User: The target is an S24 family peptidase from Betaproteobacteria.

Target sequence: MNGAPTPAPTSACEGAESFALRVLGDSMAPEFTHGDIVVIEPDGRLGDGRFVLAWVNGEWTLRQLRGAPGAWRLEALDPRWPPQLLPDLAAVRGVVIQRARPGRRRETRHYP

Starting minibinder: MKKKKLTFIIYPDPDGKYDIRIIYDLEDKSAKVDKYSKNIKSVNEYKKDGKAYVEVITKKGKRWLFIFEGSTLFVDELN

A model of the two together, with the target as the first chain:
């Protein structure tokens, strides 16, 4: 159960530019579907349950960060993609702070 | 000093090349297309009612509208 307290990740103190990416594929469906636009905050607070962008195996990968220091993993929401264990958070390049769905403004979502 | 700009890079191309890079200034609420790939035919930047707009027409004829309001991005397809 992911209700246990976890240590806060290193907080960003300022300054890295947020950026937006188009979601490709269905590994994070239904929360993020192909064609969605996500806004990434590089300085965002990392922690268990956050949606993150990571640079893994030479490509940008959108996943849910799970675990705690020393035991981090990246999980897709679709179980057809297996978890990836992380030795540390160096591969994580930011957190998702917004999802935009083209043509569906009422489906805009913000993430804390 | 705190940064007051958001960079929006949209990567529809799976080879990792961006299609368009937009710099949005949170202080003056303006958007400027910094550069775009050859997949893009044209861009049109404008401001209306306190919102910044970037209209993008791809070489395949798809029309996108990126709308910046405060810190929120909205996206519309126009065709």
């Amino acid at each position: 159960m992911n209700g246990a307290p976890t240590p806060a990740p290193t907080s960003a103190c300022e300054g890295a530019e947020s950026f937006a990416l188009r979601v490709l594929g269905d590994s994070m469906a239904p929360e993020f579907t192909h064609g969605d636009i996500v806004v990434i905050e590089p300085d965002g607070r990392l922690g268990d349950g956050r949606f993150v962008l990571a640079w893994v195996n030479g490509e940008w990968t959108l996943r849910q960060l799970r675990g705690a220091p020393g035991a981090w993993r990246l999980e897709a929401l679709d179980p057809r993609w297996p978890p990836q264990l992380l030795p540390d958070l160096a591969a994580v390049r930011g957190v998702v702070i917004q999802r935009a769905r083209p043509g569906r403004r009422r489906e805009t979502r913000h993430y804390p | 000093m705190k940064k007051k700009k958001l960079t929006f890079i949209i990567y529809p191309d799976p080879d990792g090349k961006y299609d368009i890079r937009i710099i949005y200034d949170l202080e003056d609420k303006s958007a400027k297309v910094d550069k775009y790939s050859k997949n893009i035919k044209s861009v049109n930047e404008y401001k209306k009612d306190g919102k910044a707009y970037v209209e993008v027409i791809t070489k395949k004829g798809k029309r996108w509208l990126f709308i910046f309001e405060g810190s929120t991005l909205f996206v519309d397809e126009l065709n």

All structures here are computed models, and the binding outcomes are predicted from them rather than measured.

Would K2H with L6T make the binder better?

Advisor: Probably not; predicted binding looks unchanged. Binder position 2 lies in a loop and has no lasting contact with the target as either lysine or histidine. On strand 1, L6 only grazes target S18, while the smaller threonine rests against it, with no evident benefit. The starting design remains the parent sequence, on which the next change is made.

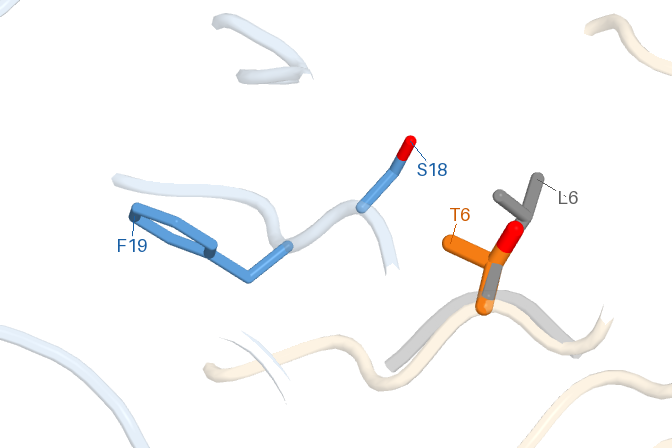
L6T beside target S18 and F19, with the old binder laid onto the new pose, the old side chain gray, the new one orange and target residues blue. These views use one predicted model apiece and draw its polar contacts as dashes; a bond that most other predictions lack is treated as absent in the text.

User: Does the S71R variant bind the target more tightly than the parent sequence does?

Advisor: No, it is predicted to bind about as tightly. Serine at this binder loop position only brushes target Q98, and arginine does the same despite its length and positive charge. The change is not kept.

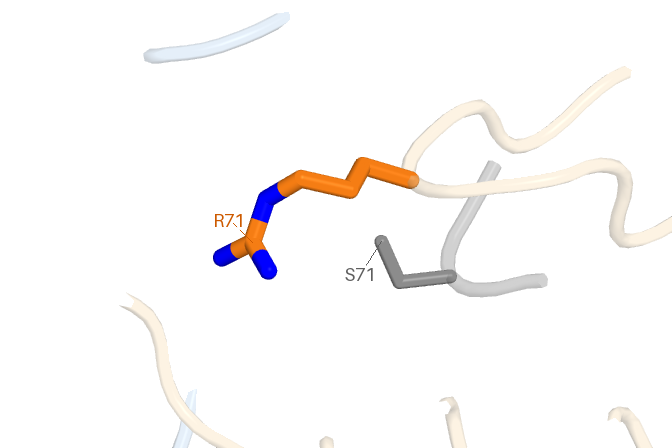
S71R, with no target residue near enough to be drawn.

User: Is the interaction likely to be reinforced by T7S with Y11Q?

Advisor: No, it is predicted to be left as is. Both changes are on binder strand 1. Serine retains a hydroxyl, the hydrogen bond to target E17 and the backbone pairing with target S18, but the pairing with target F19 disappears. Binder Y11 lies against target L21, whereas Q11 only skims target T6 and R22, and binder F8 loses touch with target V39. The parent sequence stays.

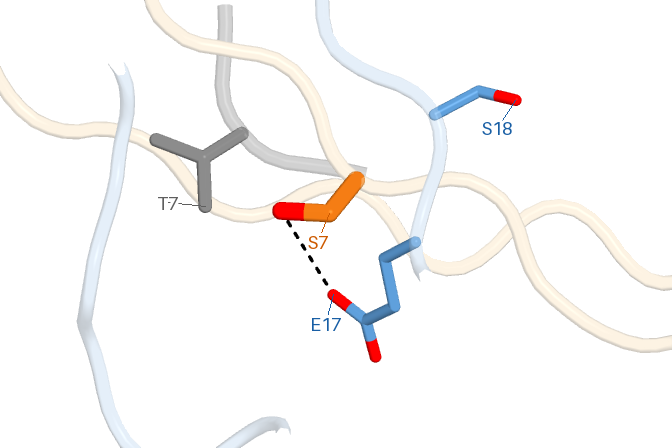
T7S with target E17 and S18.

User: Will M1N with W64L let the binder engage the target more strongly?

Advisor: No, it is expected to engage about as strongly. The binder's first residue gives up a faint contact with target E14. On strand 6, the bulky W64 rests against target R22 and P102, which the smaller leucine no longer does, while binder P14 gains contact with target L24. The tryptophan's contacts seem dispensable here, but neither change is kept.

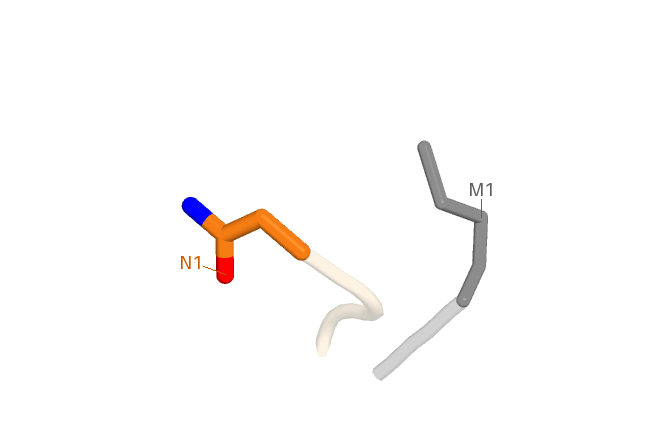
M1N, with the old binder laid onto the new pose and no target residue near enough to be drawn.

User: Assess whether the variant with Y11F and L73S is likely to gain or lose affinity.

Advisor: It is predicted to lose a great deal. In the parent sequence, Y11 leans on target L21, and L73 on strand 7 has a backbone hydrogen bond to target Q98. The variant cannot be placed reliably, so its contacts are unknown. Losing the tyrosine hydroxyl or the hydrophobic leucine could be responsible, and both changes are dropped.

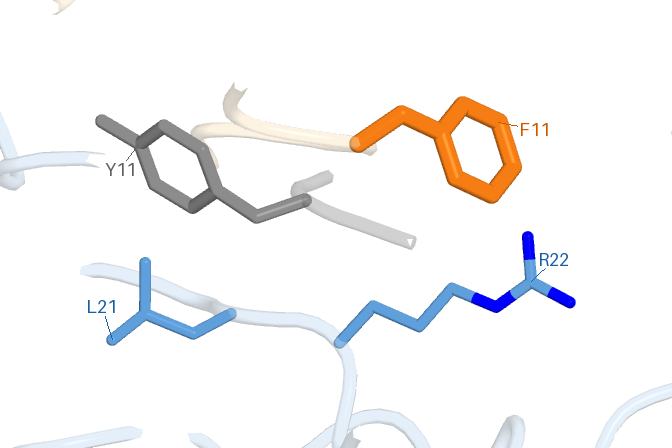
Y11F with target L21 and R22.

User: Is binding lower or higher after D19A with D76E?

Advisor: Predicted binding is higher. Binder position 19, on strand 2, makes no persistent target contact either way. On strand 7, glutamate preserves aspartate's salt bridge to target R105 with a side chain one carbon longer. The binder shifts: F8 meets target S18, I9 pairs with the backbone of that serine, and I10 settles on target A20, while W64 leaves target P102. The extra reach may let strand 1 seat better, though neither change can be credited alone. Both enter the parent sequence.

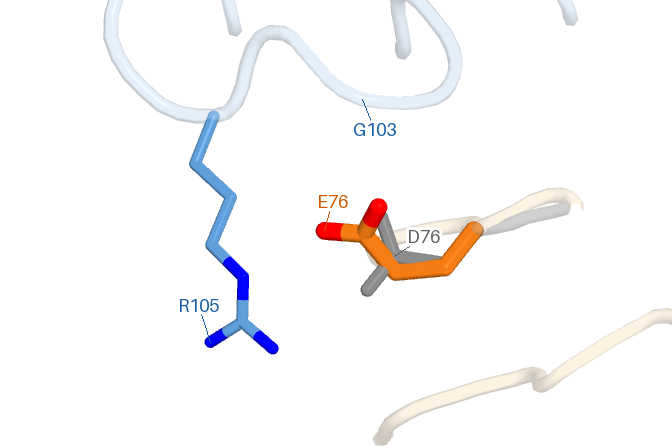
D76E with target G103 and R105, the old binder laid onto the new pose.

User: Would T7H with V75S make the binder better?

Advisor: Probably not; it looks far worse in the prediction. Binder T7 touches target E17 and pairs with the backbone of S18. V75, on strand 7, nestles against target I37 and P102 and pairs with G103. No dependable arrangement emerges for the variant. Polar serine plausibly suits that hydrophobic patch poorly, but the bulkier histidine may also interfere. The parent sequence stays.

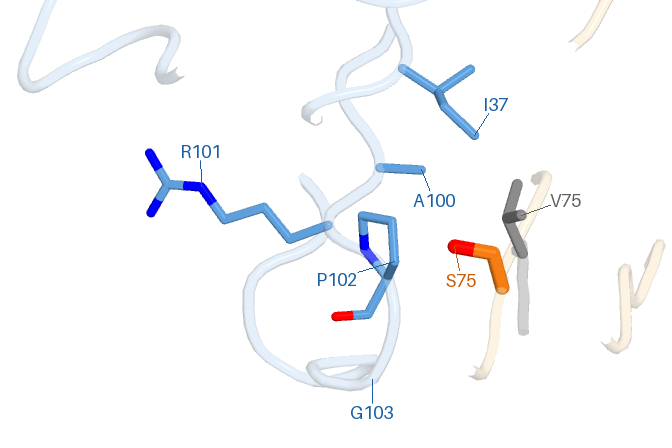
V75S with target I37, A100, R101, P102 and G103.

User: Does the G16R variant bind more tightly than the parent sequence does?

Advisor: Yes, it is predicted to bind more tightly. Glycine in this binder loop hardly reaches target P5 and T6. Arginine lies against target A4 and hydrogen-bonds to the backbone of target R22, so its long side chain, rich in hydrogen bond donors, probably adds an anchor. G16R is carried forward.

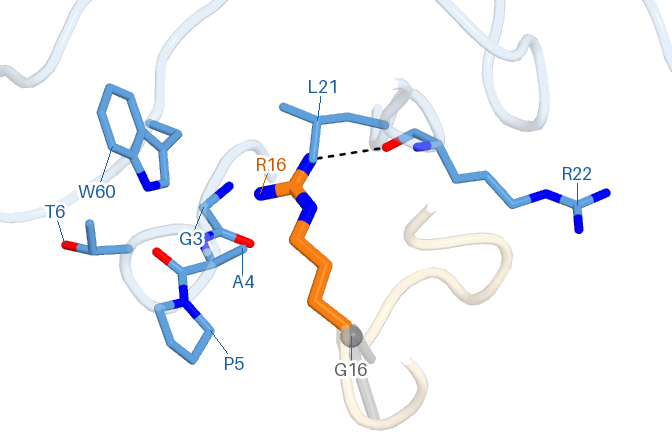
G16R with nearby target residues, including A4, P5, T6 and R22.

User: Is the interaction likely to be reinforced by Y11Q alone?

Advisor: No, it is predicted to be severely undermined. Glutamine keeps the tyrosine's backbone pairing with target A20 and R22 and still lies against L21, so the contacts do not explain the drop. The parent sequence keeps Y11.

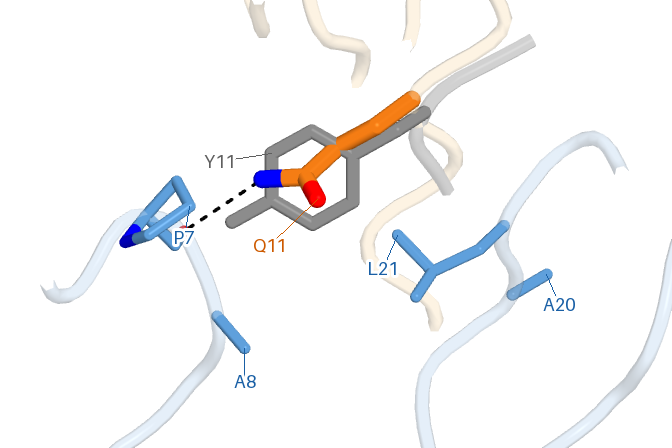
Y11Q with target P7, A8, A20 and L21.

User: Will I9G let the binder engage the target more strongly?

Advisor: No, less strongly, according to the prediction. On strand 1, I9 rests on target E17 and pairs with the backbone of S18 and A20; glycine retains only the A20 pairing. Binder R16 also loses its hydrogen bond to target R22. New contacts, from binder W64 to target R22 and P102 and from binder E77 to P102, apparently do not compensate. Glycine's flexibility may loosen the strand, and the change is dropped.

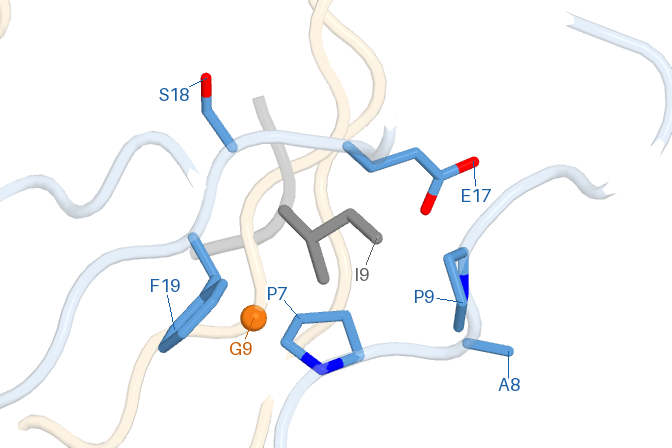
I9G with nearby target residues, including E17, S18 and F19.

User: Assess whether the variant with Y11P and R16G is likely to gain or lose affinity.

Advisor: It is expected to lose affinity. Proline, which has no backbone NH to donate, touches target R22 but forfeits the pairing with A20 and R22 and the contact with L21. Glycine removes the arginine's hold on target A4 and R22. The binder shifts, and its I9, P12 and P14 lose contacts with target S18, R22 and L24, respectively. Both changes could contribute, and neither is kept.

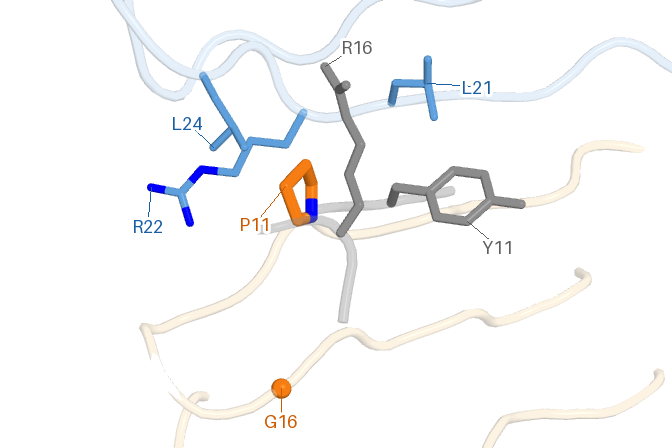
Y11P and R16G with target L21, R22 and L24, the old binder laid onto the new pose.

User: Is binding lower or higher after F8Y with Y11Q?

Advisor: Higher, as modelled. On strand 1, Y8 sits against target S18 and V39, as phenylalanine does. Q11 keeps the contact with target L21 and the pairing with A20, though not with R22, and binder I9 gains contact with target F19. Since Y11Q alone does much worse on the same parent sequence, the added hydroxyl at position 8 appears to make the difference alongside Q11. The contacts do not show why, and F8Y is untested alone. Both changes are carried forward.

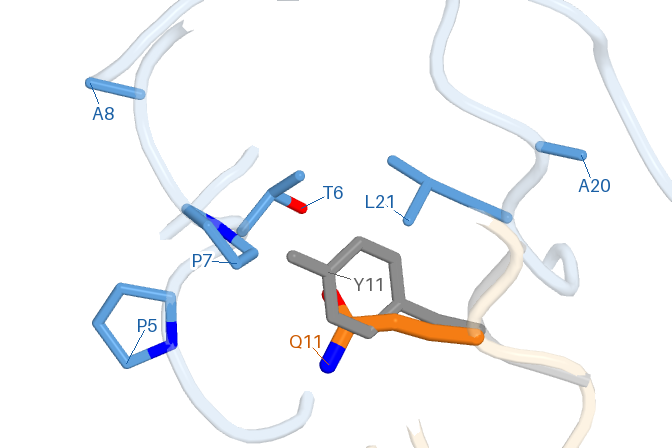
Y11Q with nearby target residues, including A20 and L21.

User: Would E76K make the binder better?

Advisor: Probably not; predicted binding looks worse. Binder E76 forms a salt bridge with target R105, while lysine merely brushes target G103. Aspartate and glutamate both make that bridge, which suggests this position needs a negative charge opposite the arginine. E76 stays.

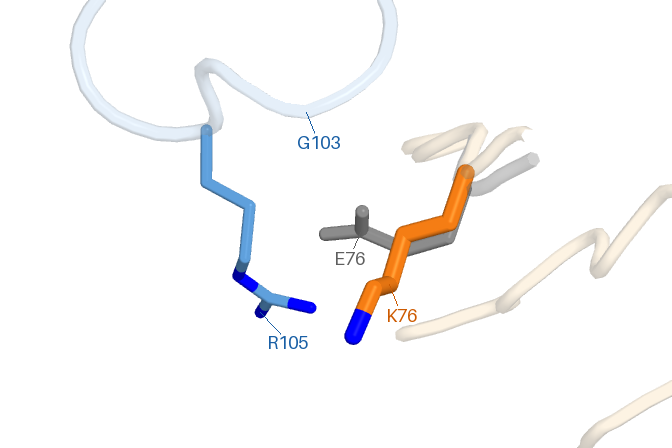
E76K with target G103 and R105.

User: Does the I9N variant bind more tightly than the parent sequence does?

Advisor: No, it is predicted to bind far less tightly. Asparagine preserves the backbone pairing with target S18 and A20 and still touches F19, but no longer rests on E17. Together with I9G, this suggests that isoleucine's branched, hydrophobic side chain matters, perhaps for both packing and strand shape. The change is dropped.

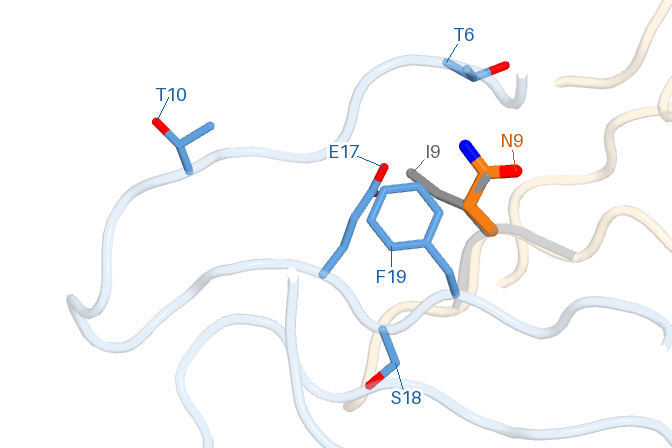
I9N with target T6, T10, E17, S18 and F19.

User: Is the interaction likely to be reinforced by E77R?

Advisor: No, it is expected to be greatly undermined. E77, on binder strand 7, forms a salt bridge with target R22. Arginine would replace that attraction with like charges, a plausible cause, although the variant's position on the target is too uncertain to read its contacts. E77 stays.

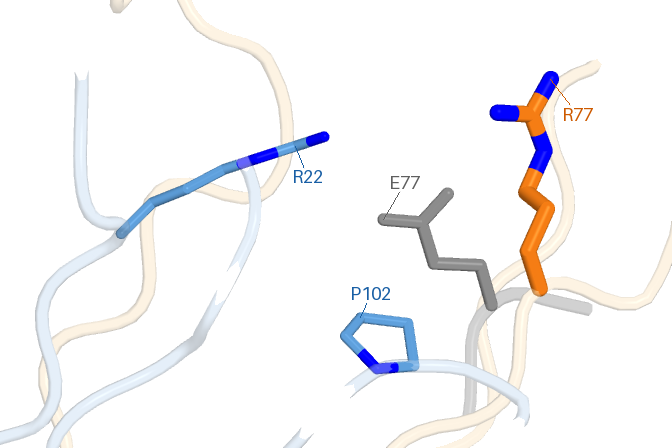
E77R with target R22 and P102.

User: Will I10S with F74I let the binder engage the target more strongly?

Advisor: No, far less strongly in the prediction. On strand 1, I10 covers target A20, whereas the small, polar serine only grazes R22. On strand 7, isoleucine keeps the phenylalanine's contacts with target R105 and T108. The binder shifts and its E69 gains a salt bridge to target R105, but its T7 and I9 lose their pairing with target S18, and I9 leaves target E17. A loosened strand 1 may explain the loss, though either change could cause it. Neither is kept.

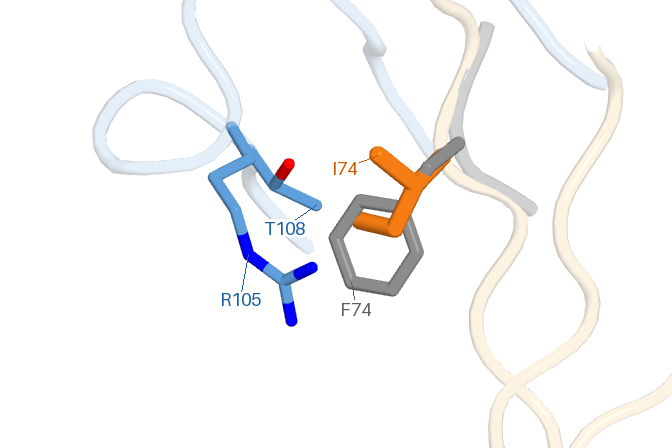
F74I with target R105 and T108.

User: Which design is best overall, and what does this target want from a binder?

Advisor: The best design carries F8Y, Y11Q, G16R, D19A and D76E. It is predicted to bind far better than the starting design, with a confidently modelled interface.

Final sequence: MKKKKLTYIIQPDPDRKYAIRIIYDLEDKSAKVDKYSKNIKSVNEYKKDGKAYVEVITKKGKRWLFIFEGSTLFVEELN

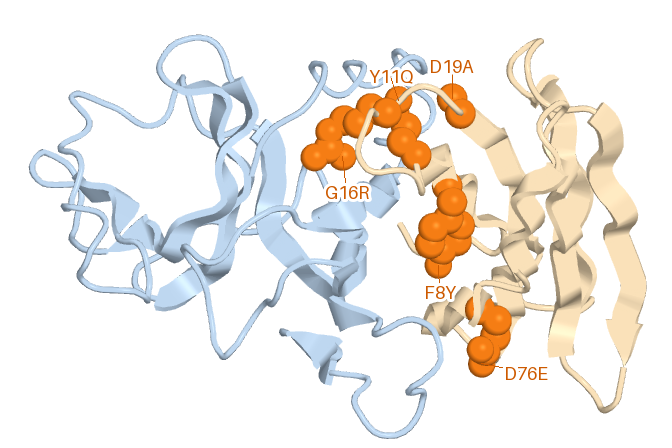
The final complex, with the target pale blue, the binder pale orange and side chains that differ from the start as orange spheres.

The predictions favor a binder that holds the target with two strands. On strand 1, positions 7, 9 and 11 pair with the backbone of target S18 and A20. Isoleucine is preferred at 9, and hydrophobic I10 covers target A20. Tyrosine at 8, against target S18 and V39, is favored together with glutamine at 11, a residue whose effect depends on the surrounding sequence. In the following loop, arginine at 16 reaches the backbone of target R22.

On strand 7, the favored design keeps hydrophobic L73, F74 and V75, with the valine against target I37 and P102. It also has acidic side chains at 76 and 77, facing target R105 and R22.

The predictions disfavor positive charges at binder positions 76 and 77, and glycine or asparagine at 9. Proline at 11 and serine at 10, 73 or 75 also look risky, although each appears only alongside a second change.